Student: How does a minibinder hold on to the GrpE protein, when the site is a long helical surface with greasy side chains flanked by charged ones?

The target sequence is: MTPENNNEEILEGDFDALRGALEQEKSRAEDNLNNLKRAQADFINYKRRAETEKAEAVGLGKSLAFLSVLPVLDDFSRALGAVPEHAAGEPWLQGMVQIERKFRQILSREGVEAMKTVGERFDPGLHEAVLRCAGEEGIIVEELQAGYTYKDRVLRPAQVKVSCEDIGE

The starting binder is: DDFADYTEEELEEIADEGYKFMKSILLKLLEDLKKYVNSPEDLKGYFAIKAFFEALLKYVRRDLKKFFRILLFRNRRRRRRRRR

Predicted starting complex, target first:
């Protein structure tokens, strides 16, 4: 029995135990790093989704606000069009015309566009035929209420008078 | 339907965003109109338009709330149908 054999056996057993503990800690560190990477990725994806959902809500709120004011804007435009020619040059009325023009520019910049109607072919996806008259089948002859699109979606259909061959007989 | 599954809190946020946006537009338009005031008569006109825009903003807020009440009712009906 030699001390070196006992020391070598004890030292080797202690060394193997320490190596095993080190490998366990390495594995735990790798797991923690991977969990952190996944949590970081999840947070980035959550932020991106939240920003997208907020942008959609803002756009929806804008479109609903436009729907509320468009009838009033149409009435305002009509009132300005009824101003007598001799009064139309007055600076205050020019200011009012500028305001109406700027409001429509803001609408256009946001993606709200008026539909083309008179002279166009009736399209039930864009227009609502509320009156009919004699003429070429399916042609819009009069716009009774302006229609609008918001970013290529129908916000409000145009209300139109459509010609029909059956009536003209 | 873009409004399906919105919570009441989300619908209030949508309404608030629409209101804030319209308010910012109308305030800008009022500031630009102010530049055309050159007489007491113009000033009376300016305050009339200002009052009109303020009334319009109240109408917008009220109209958005009515719209959301319809959506909330429809959402409750859809949830009841799914349970059946």
């Amino acid at each position: 029995m030699t001390p070196e054999n006992n020391n070598e056996e004890i030292l080797e057993g202690d060394f193997d135990a320490l190596r095993g503990a080190l490998e366990q800690e390495k594995s735990r560190a790798e797991d923690n790093l991977n969990n952190l990477k996944r949590a970081q990725a999840d947070f980035i994806n959550y932020k991106r989704r939240a920003e997208t959902e907020k942008a959609e809500a803002v756009g929806l709120g804008k479109s609903l606000a436009f729907l509320s004011v468009l009838p009033v804007l149409d009435d305002f435009s009509r009132a300005l069009g009824a101003v007598p020619e001799h009064a139309a040059g007055e600076p205050w009325l020019q200011g009012m015309v500028q305001i109406e023009r700027k409001f429509r520019q803001i609408l256009s910049r946001e993606g709200v566009e008026a539909m083309k109607t008179v002279g166009e072919r009736f399209d039930p996806g864009l227009h609502e035929a509320v009156l009919r008259c004699a003429g070429e089948e399916g042609i819009i002859v009069e716009e009774l209420q302006a229609g609008y699109t918001y970013k290529d979606r129908v916000l409000r259909p145009a209300q139109v008078k459509v010609s029909c061959e059956d009536i003209g007989e | 339907d873009d409004f399906a599954d919105y919570t009441e809190e989300e619908l209030e946020e949508i309404a608030d965003e629409g209101y804030k946006f319209m308010k910012s537009i109308l305030l800008k338009l009022l500031e630009d109109l102010k530049k055309y005031v050159n007489s007491p008569e113009d000033l009376k006109g300016y305050f009339a338009i200002k009052a009109f825009f303020e009334a319009l903003l109240k109408y917008v807020r009220r109209d958005l709330k009515k719209f959301f009440r319809i959506l909330l009712f429809r959402n409750r009906r859809r949830r009841r149908r799914r349970r059946r």

Tutor: It has to cover the nonpolar surface without burying unpaired charges. Here two binder helices lie along the site, and each mutant is compared with the template, the best binder so far. All structures and effects are computed predictions of the interface, not measurements.

Student: What happens with binder leucine 29 to lysine and leucine 33 to asparagine?

Tutor: Predicted affinity decreases sharply, and no reliable complex emerges. In the template, Leu29 rests on the target's Ile99, Lys102 and Phe103, and Leu33 on its Trp92, Gly95, Met96 and Ile99. Polar replacements probably give up water here and get little in return.

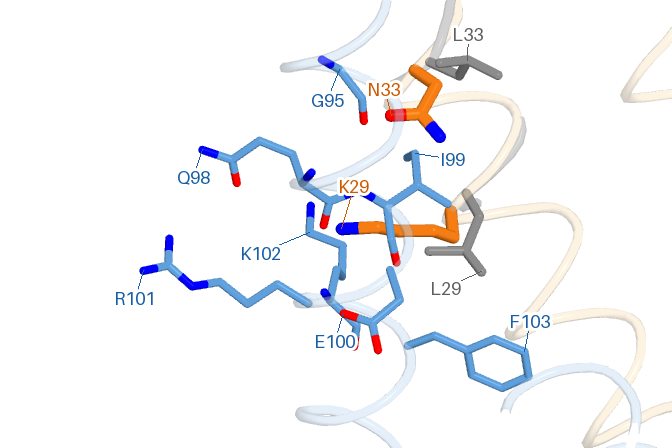
Leucine 29 to lysine and leucine 33 to asparagine, overlaid on the template's pose near target Ile99 and Phe103, with old side chains gray, new ones orange and target residues blue. The close-ups each come from a single predicted structure, whose polar contacts are dashed; the text counts only contacts that most of the models share.

Student: And isoleucine 14 to alanine with leucine 56 to aspartate?

Tutor: This mutant ranks far worse. Ala14 still touches the target's Ala57, but Asp56 gives up leucine's contacts with target Val69 and Val72 and only grazes Ser68. Binder Met22 and Ile25 also lose target Phe103. A carboxylate facing valines is the likelier culprit, though the mutations aren't separated.

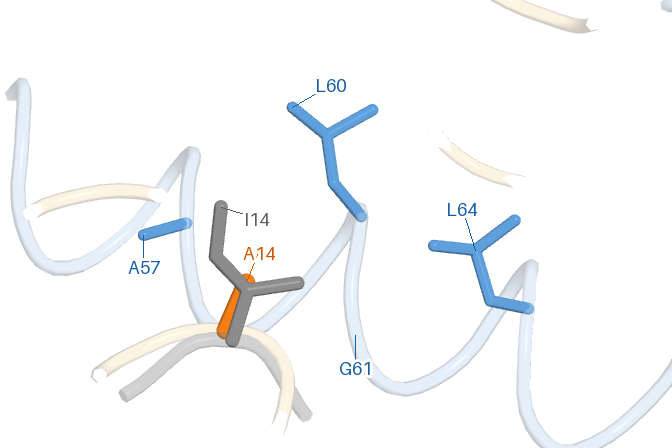
Isoleucine 14 to alanine, near target Ala57, Leu60 and Leu64.

Student: What about leucine 29 to glutamine and valine 37 to isoleucine?

Tutor: The pair is expected to reduce affinity greatly, with no dependable binding arrangement. Binder Val37 only brushes the target's Trp92, so suspicion falls on the polar amide replacing leucine against target Ile99 and Phe103.

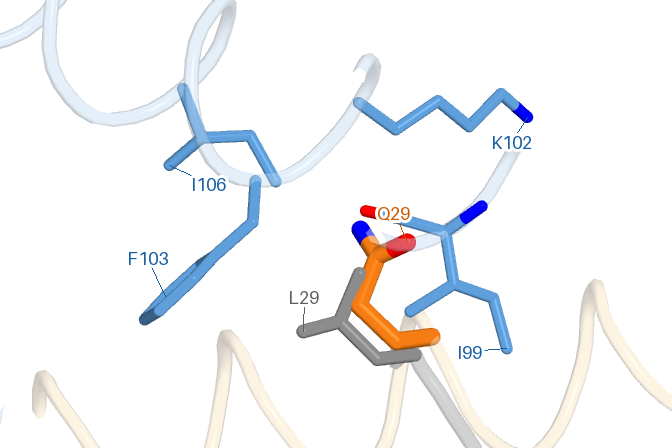
Leucine 29 to glutamine, near target Ile99, Lys102 and Phe103.

Student: Suppose we take leucine 29 to isoleucine and valine 60 to leucine?

Tutor: The modelled interaction gets much weaker, and the binder's placement is again uncertain. Both mutations stay nonpolar, so shape may matter. Isoleucine branches nearer the backbone than leucine, while Leu60 adds bulk where valine meets the target's Ala65 and Ser68.

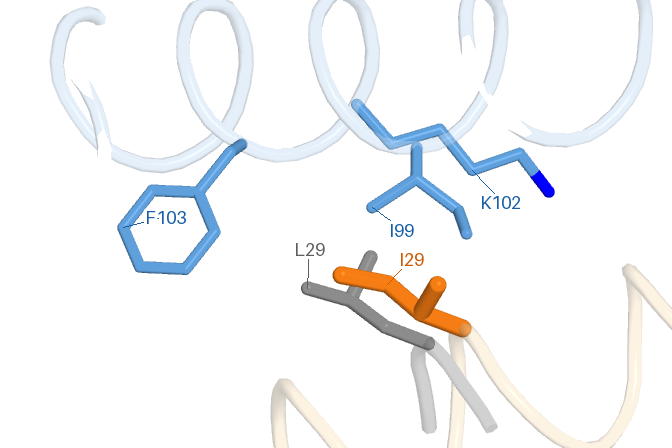
Leucine 29 to isoleucine, beside target Ile99, Lys102 and Phe103.

Student: How about glycine 18 to valine and tyrosine 36 to phenylalanine?

Tutor: Predicted affinity is about unchanged. Val18 settles against the target's Val58, Gly61 and Lys62, where glycine hardly makes contact. Phe36 keeps target Gly95 and adds Trp92 and Gln98. However, binder Met22 loses target Phe103, and binder Phe3 and Leu64 lose the target's Leu64, so gains and losses may cancel.

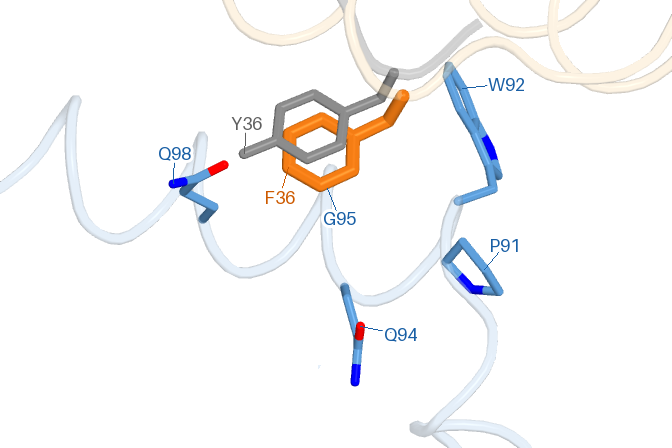
Tyrosine 36 to phenylalanine, near target Trp92, Gly95 and Gln98.

Student: And isoleucine 14 to methionine with aspartate 63 to glutamate?

Tutor: That ranks worse. Met14 keeps the contact with target Ala57, but the longer Glu63 loses aspartate's hydrogen bond to target Ser68, and binder Phe3 leaves target Leu64. Either loss could contribute.

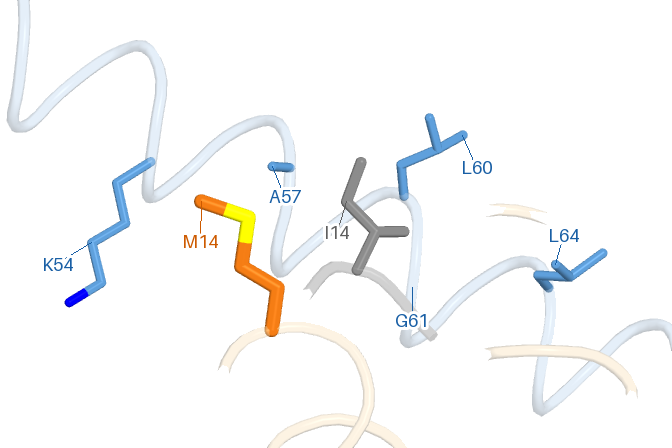
Isoleucine 14 to methionine, near target Lys54, Ala57 and Leu60.

Student: What do isoleucine 25 to tryptophan and phenylalanine 67 to glycine do?

Tutor: Predicted affinity decreases steeply, leaving no trustworthy pose. Tryptophan may be too large for isoleucine's place against the target's Phe103 and Ile106. Glycine removes the ring that covers target Leu64, and it also tends to loosen helices.

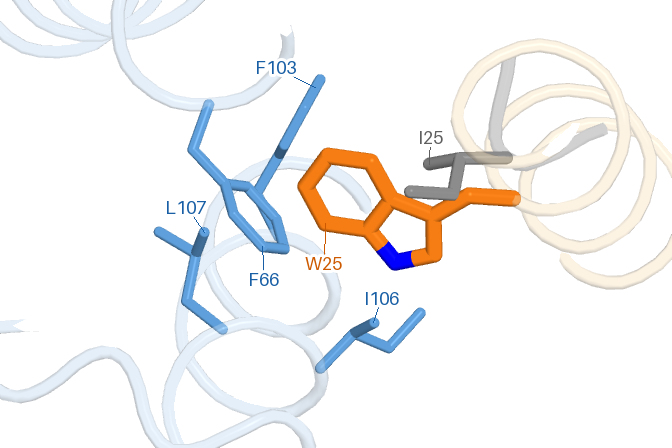
Isoleucine 25 to tryptophan, near target Phe66, Phe103 and Ile106.

Student: What about leucine 29 to methionine and leucine 33 to phenylalanine?

Tutor: The modelled interaction gets weaker. Flexible Met29 keeps leucine's partners and adds target Ile106. Phe33, however, only skims target Ile99, and binder Asp42 and Tyr46 lose target Trp92. The rigid ring may fit poorly and push this end of the interface apart.

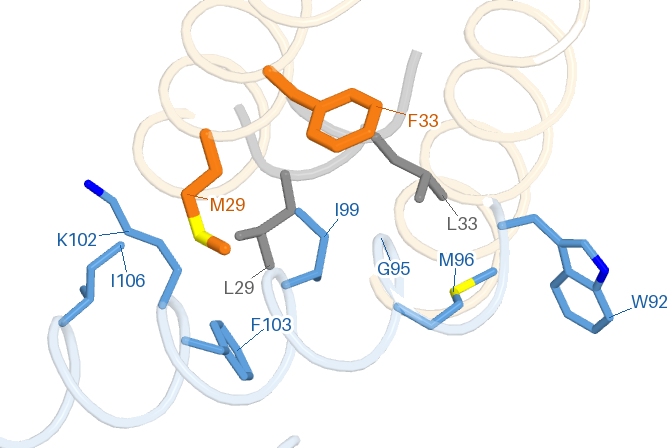
Leucine 29 to methionine and leucine 33 to phenylalanine, near target Trp92, Ile99 and Phe103.

Student: And tyrosine 36 to histidine with valine 60 to leucine?

Tutor: These are expected to reduce affinity. His36 trades contact with target Gly95 for a hydrogen bond to Gln98, and Leu60 touches target Ala65 and Val69. Meanwhile binder Leu33 loses target Met96, and binder Asp42 and Tyr46 lose target Trp92, which may outweigh the new bond. Since Leu60 allows a defined complex here, Ile29 looks the likelier problem in their earlier pairing.

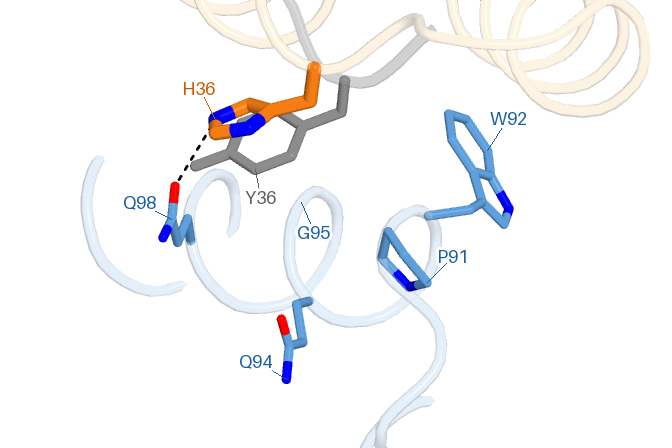
Tyrosine 36 to histidine, near target Trp92, Gly95 and Gln98.

Student: How do methionine 22 to tyrosine and isoleucine 25 to valine fare?

Tutor: The mutant ranks worse. Tyr22 hydrogen-bonds to the target's backbone at Lys62 and Phe66, but lacks methionine's contacts with Val69 and Phe103. Val25 retains target Phe103 and Ile106, while binder Leu26 loses Phe103. Polar bonds again seem a poor exchange for nonpolar packing.

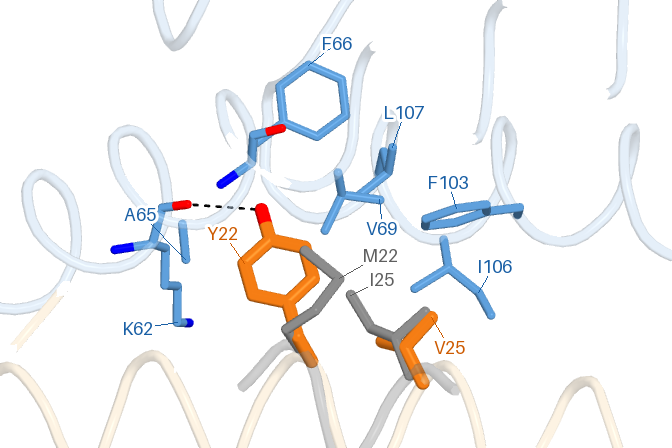
Methionine 22 to tyrosine and isoleucine 25 to valine, near target Lys62, Phe66 and Phe103.

Student: What about glutamate 17 to phenylalanine and binder tyrosine 46 to isoleucine?

Tutor: Predicted affinity decreases. Phe17 lies on target Val58 just as glutamate does, while Ile46 no longer reaches target Trp92. Binder Leu33 and Asp42 lose that tryptophan too, suggesting that the tyrosine helps hold this cluster together.

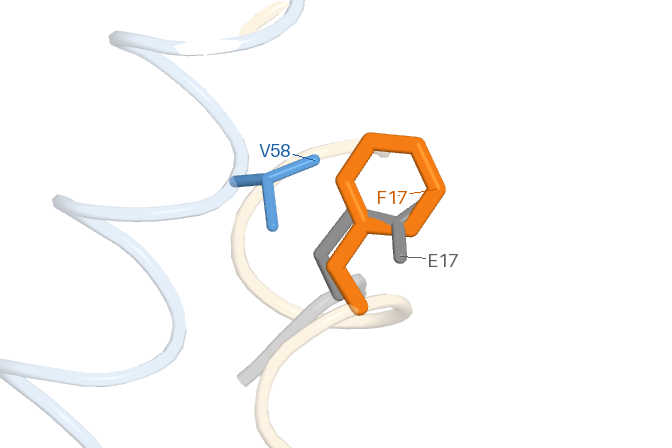
Glutamate 17 to phenylalanine, beside target Val58.

Student: And glycine 45 to arginine with phenylalanine 68 to tyrosine?

Tutor: The modelled interaction gets stronger, and this mutant becomes the template. Glycine scarcely reaches the target's Trp92, whereas Arg45 lies against it. Arginine's long chain and flat, charged tip suit an aromatic face, and it favors a helix more than glycine does. Tyr68 keeps the contact with target Leu64. Arg45 is the plausible source of the gain, but neither mutation appears alone.

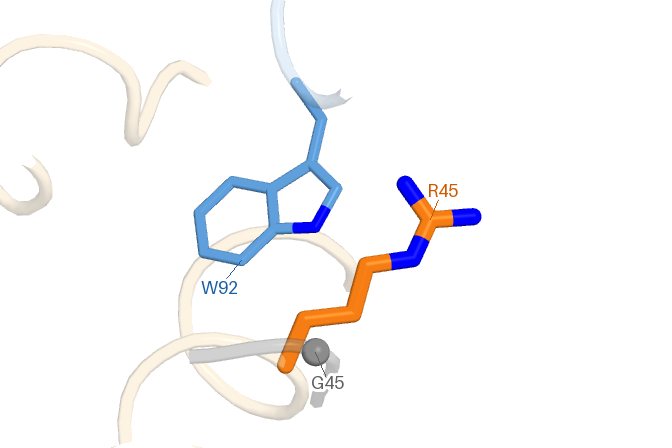
Glycine 45 to arginine, beside target Trp92.

Student: On that template, what about isoleucine 14 to methionine and glycine 18 to valine?

Tutor: It ranks about the same, so the template stays. Met14 shifts from the target's Ala57 and Leu60 to Lys54 and Val58, and Val18 meets target Gly61 and Lys62. Binder Ile25 and Leu26 lose target Phe103, perhaps offsetting the added contact.

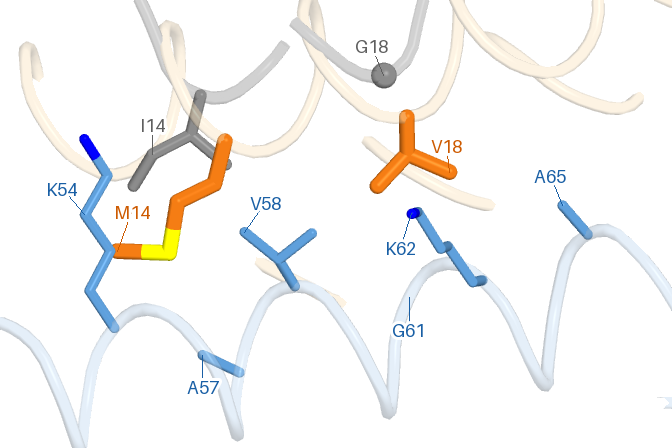
Isoleucine 14 to methionine and glycine 18 to valine, with the template overlaid on the mutant's pose, near target Val58, Gly61 and Lys62.

Student: And phenylalanine 21 to leucine with arginine 78 to alanine?

Tutor: This pair is expected to enhance affinity, and it joins the template. Leu21 touches the same target residues as phenylalanine, Lys62, Phe66 and Glu110, and position 78 has no lasting contact before or after, so local contacts don't explain the gain. Farther away, binder Phe3 meets target Ala57, Asp5 hydrogen-bonds to the target's Tyr46, and Tyr6 to the backbone of target Ala50. The binder may be seated a little differently.

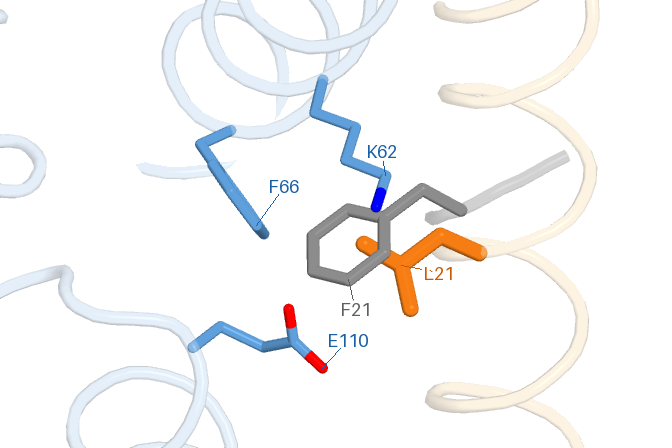
Phenylalanine 21 to leucine, near target Lys62, Phe66 and Glu110.

Student: What happens with isoleucine 25 to lysine and binder tyrosine 46 to leucine?

Tutor: It ranks far worse, without a credible complex. Lysine brings a charge to where isoleucine covers the target's Phe103 and Ile106, and leucine removes an aromatic partner of target Trp92. Both could hurt.

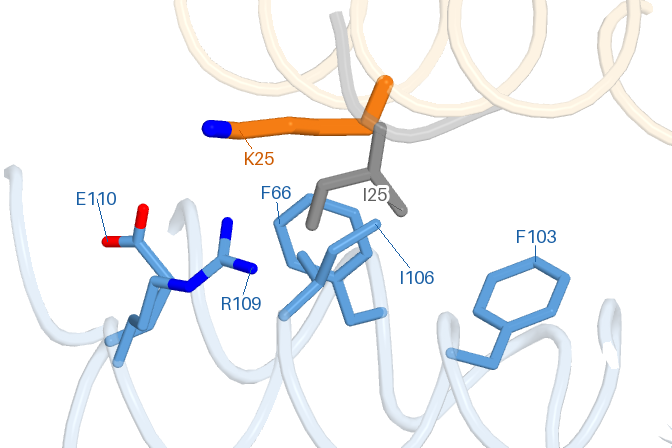
Isoleucine 25 to lysine, near target Phe103, Ile106 and Arg109.

Student: And tyrosine 36 to phenylalanine with aspartate 63 to glutamate?

Tutor: Predicted affinity holds roughly steady, so neither is kept. Phe36 retains target Gly95 and adds Gln98, while Glu63 again loses the hydrogen bond to target Ser68. Either that bond matters little or Phe36 compensates.

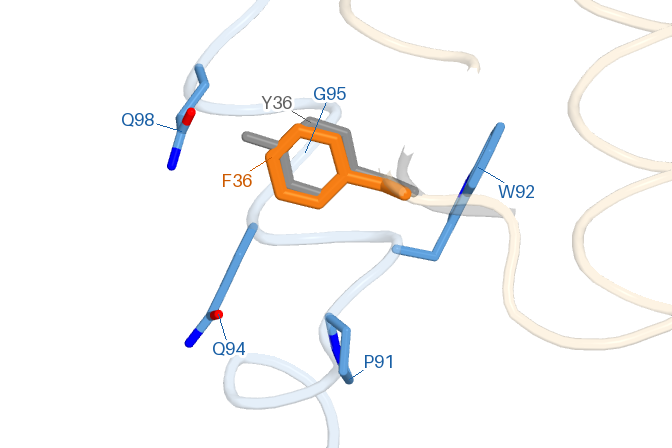
Tyrosine 36 to phenylalanine, beside target Gly95 and Gln98.

Student: Which design comes out best overall?

Tutor: The one combining phenylalanine 21 to leucine, glycine 45 to arginine, phenylalanine 68 to tyrosine and arginine 78 to alanine. It ranks far better than the start, with a confidently predicted interface in which Arg45 also forms a salt bridge to target Glu90.

Its sequence is: DDFADYTEEELEEIADEGYKLMKSILLKLLEDLKKYVNSPEDLKRYFAIKAFFEALLKYVRRDLKKFYRILLFRNRRARRRRRR

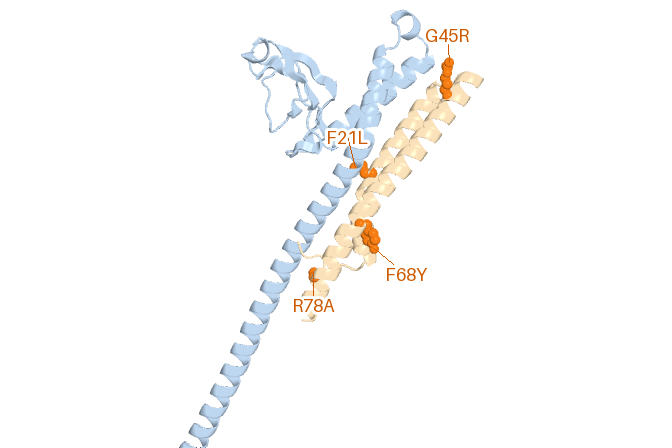
The whole final complex, with the target pale blue, the binder pale orange and side chains that differ from the start as orange spheres.

Student: So what does this target want from a binder?

Tutor: The predictions favor well-fitted nonpolar side chains along the target's Met96, Ile99, Phe103 and Ile106: methionine at binder position 22, isoleucine at 25, and leucine at 29 and 33. On the second helix, they favor Leu56 against target Val69 and Val72, with binder Tyr46 and Arg45 around target Trp92. Leucine serves at binder position 21 and either tyrosine or phenylalanine at 36, while 14 and 18 seem more forgiving.

Because the mutations come in pairs, each assignment is an inference. Still, the predictions argue against charges or amides at binder positions 25, 29, 33 and 56, larger rings at 22, 25 and 33, isoleucine at 29, and hydrogen bonds gained at the expense of packing on the target's Trp92 or Phe103.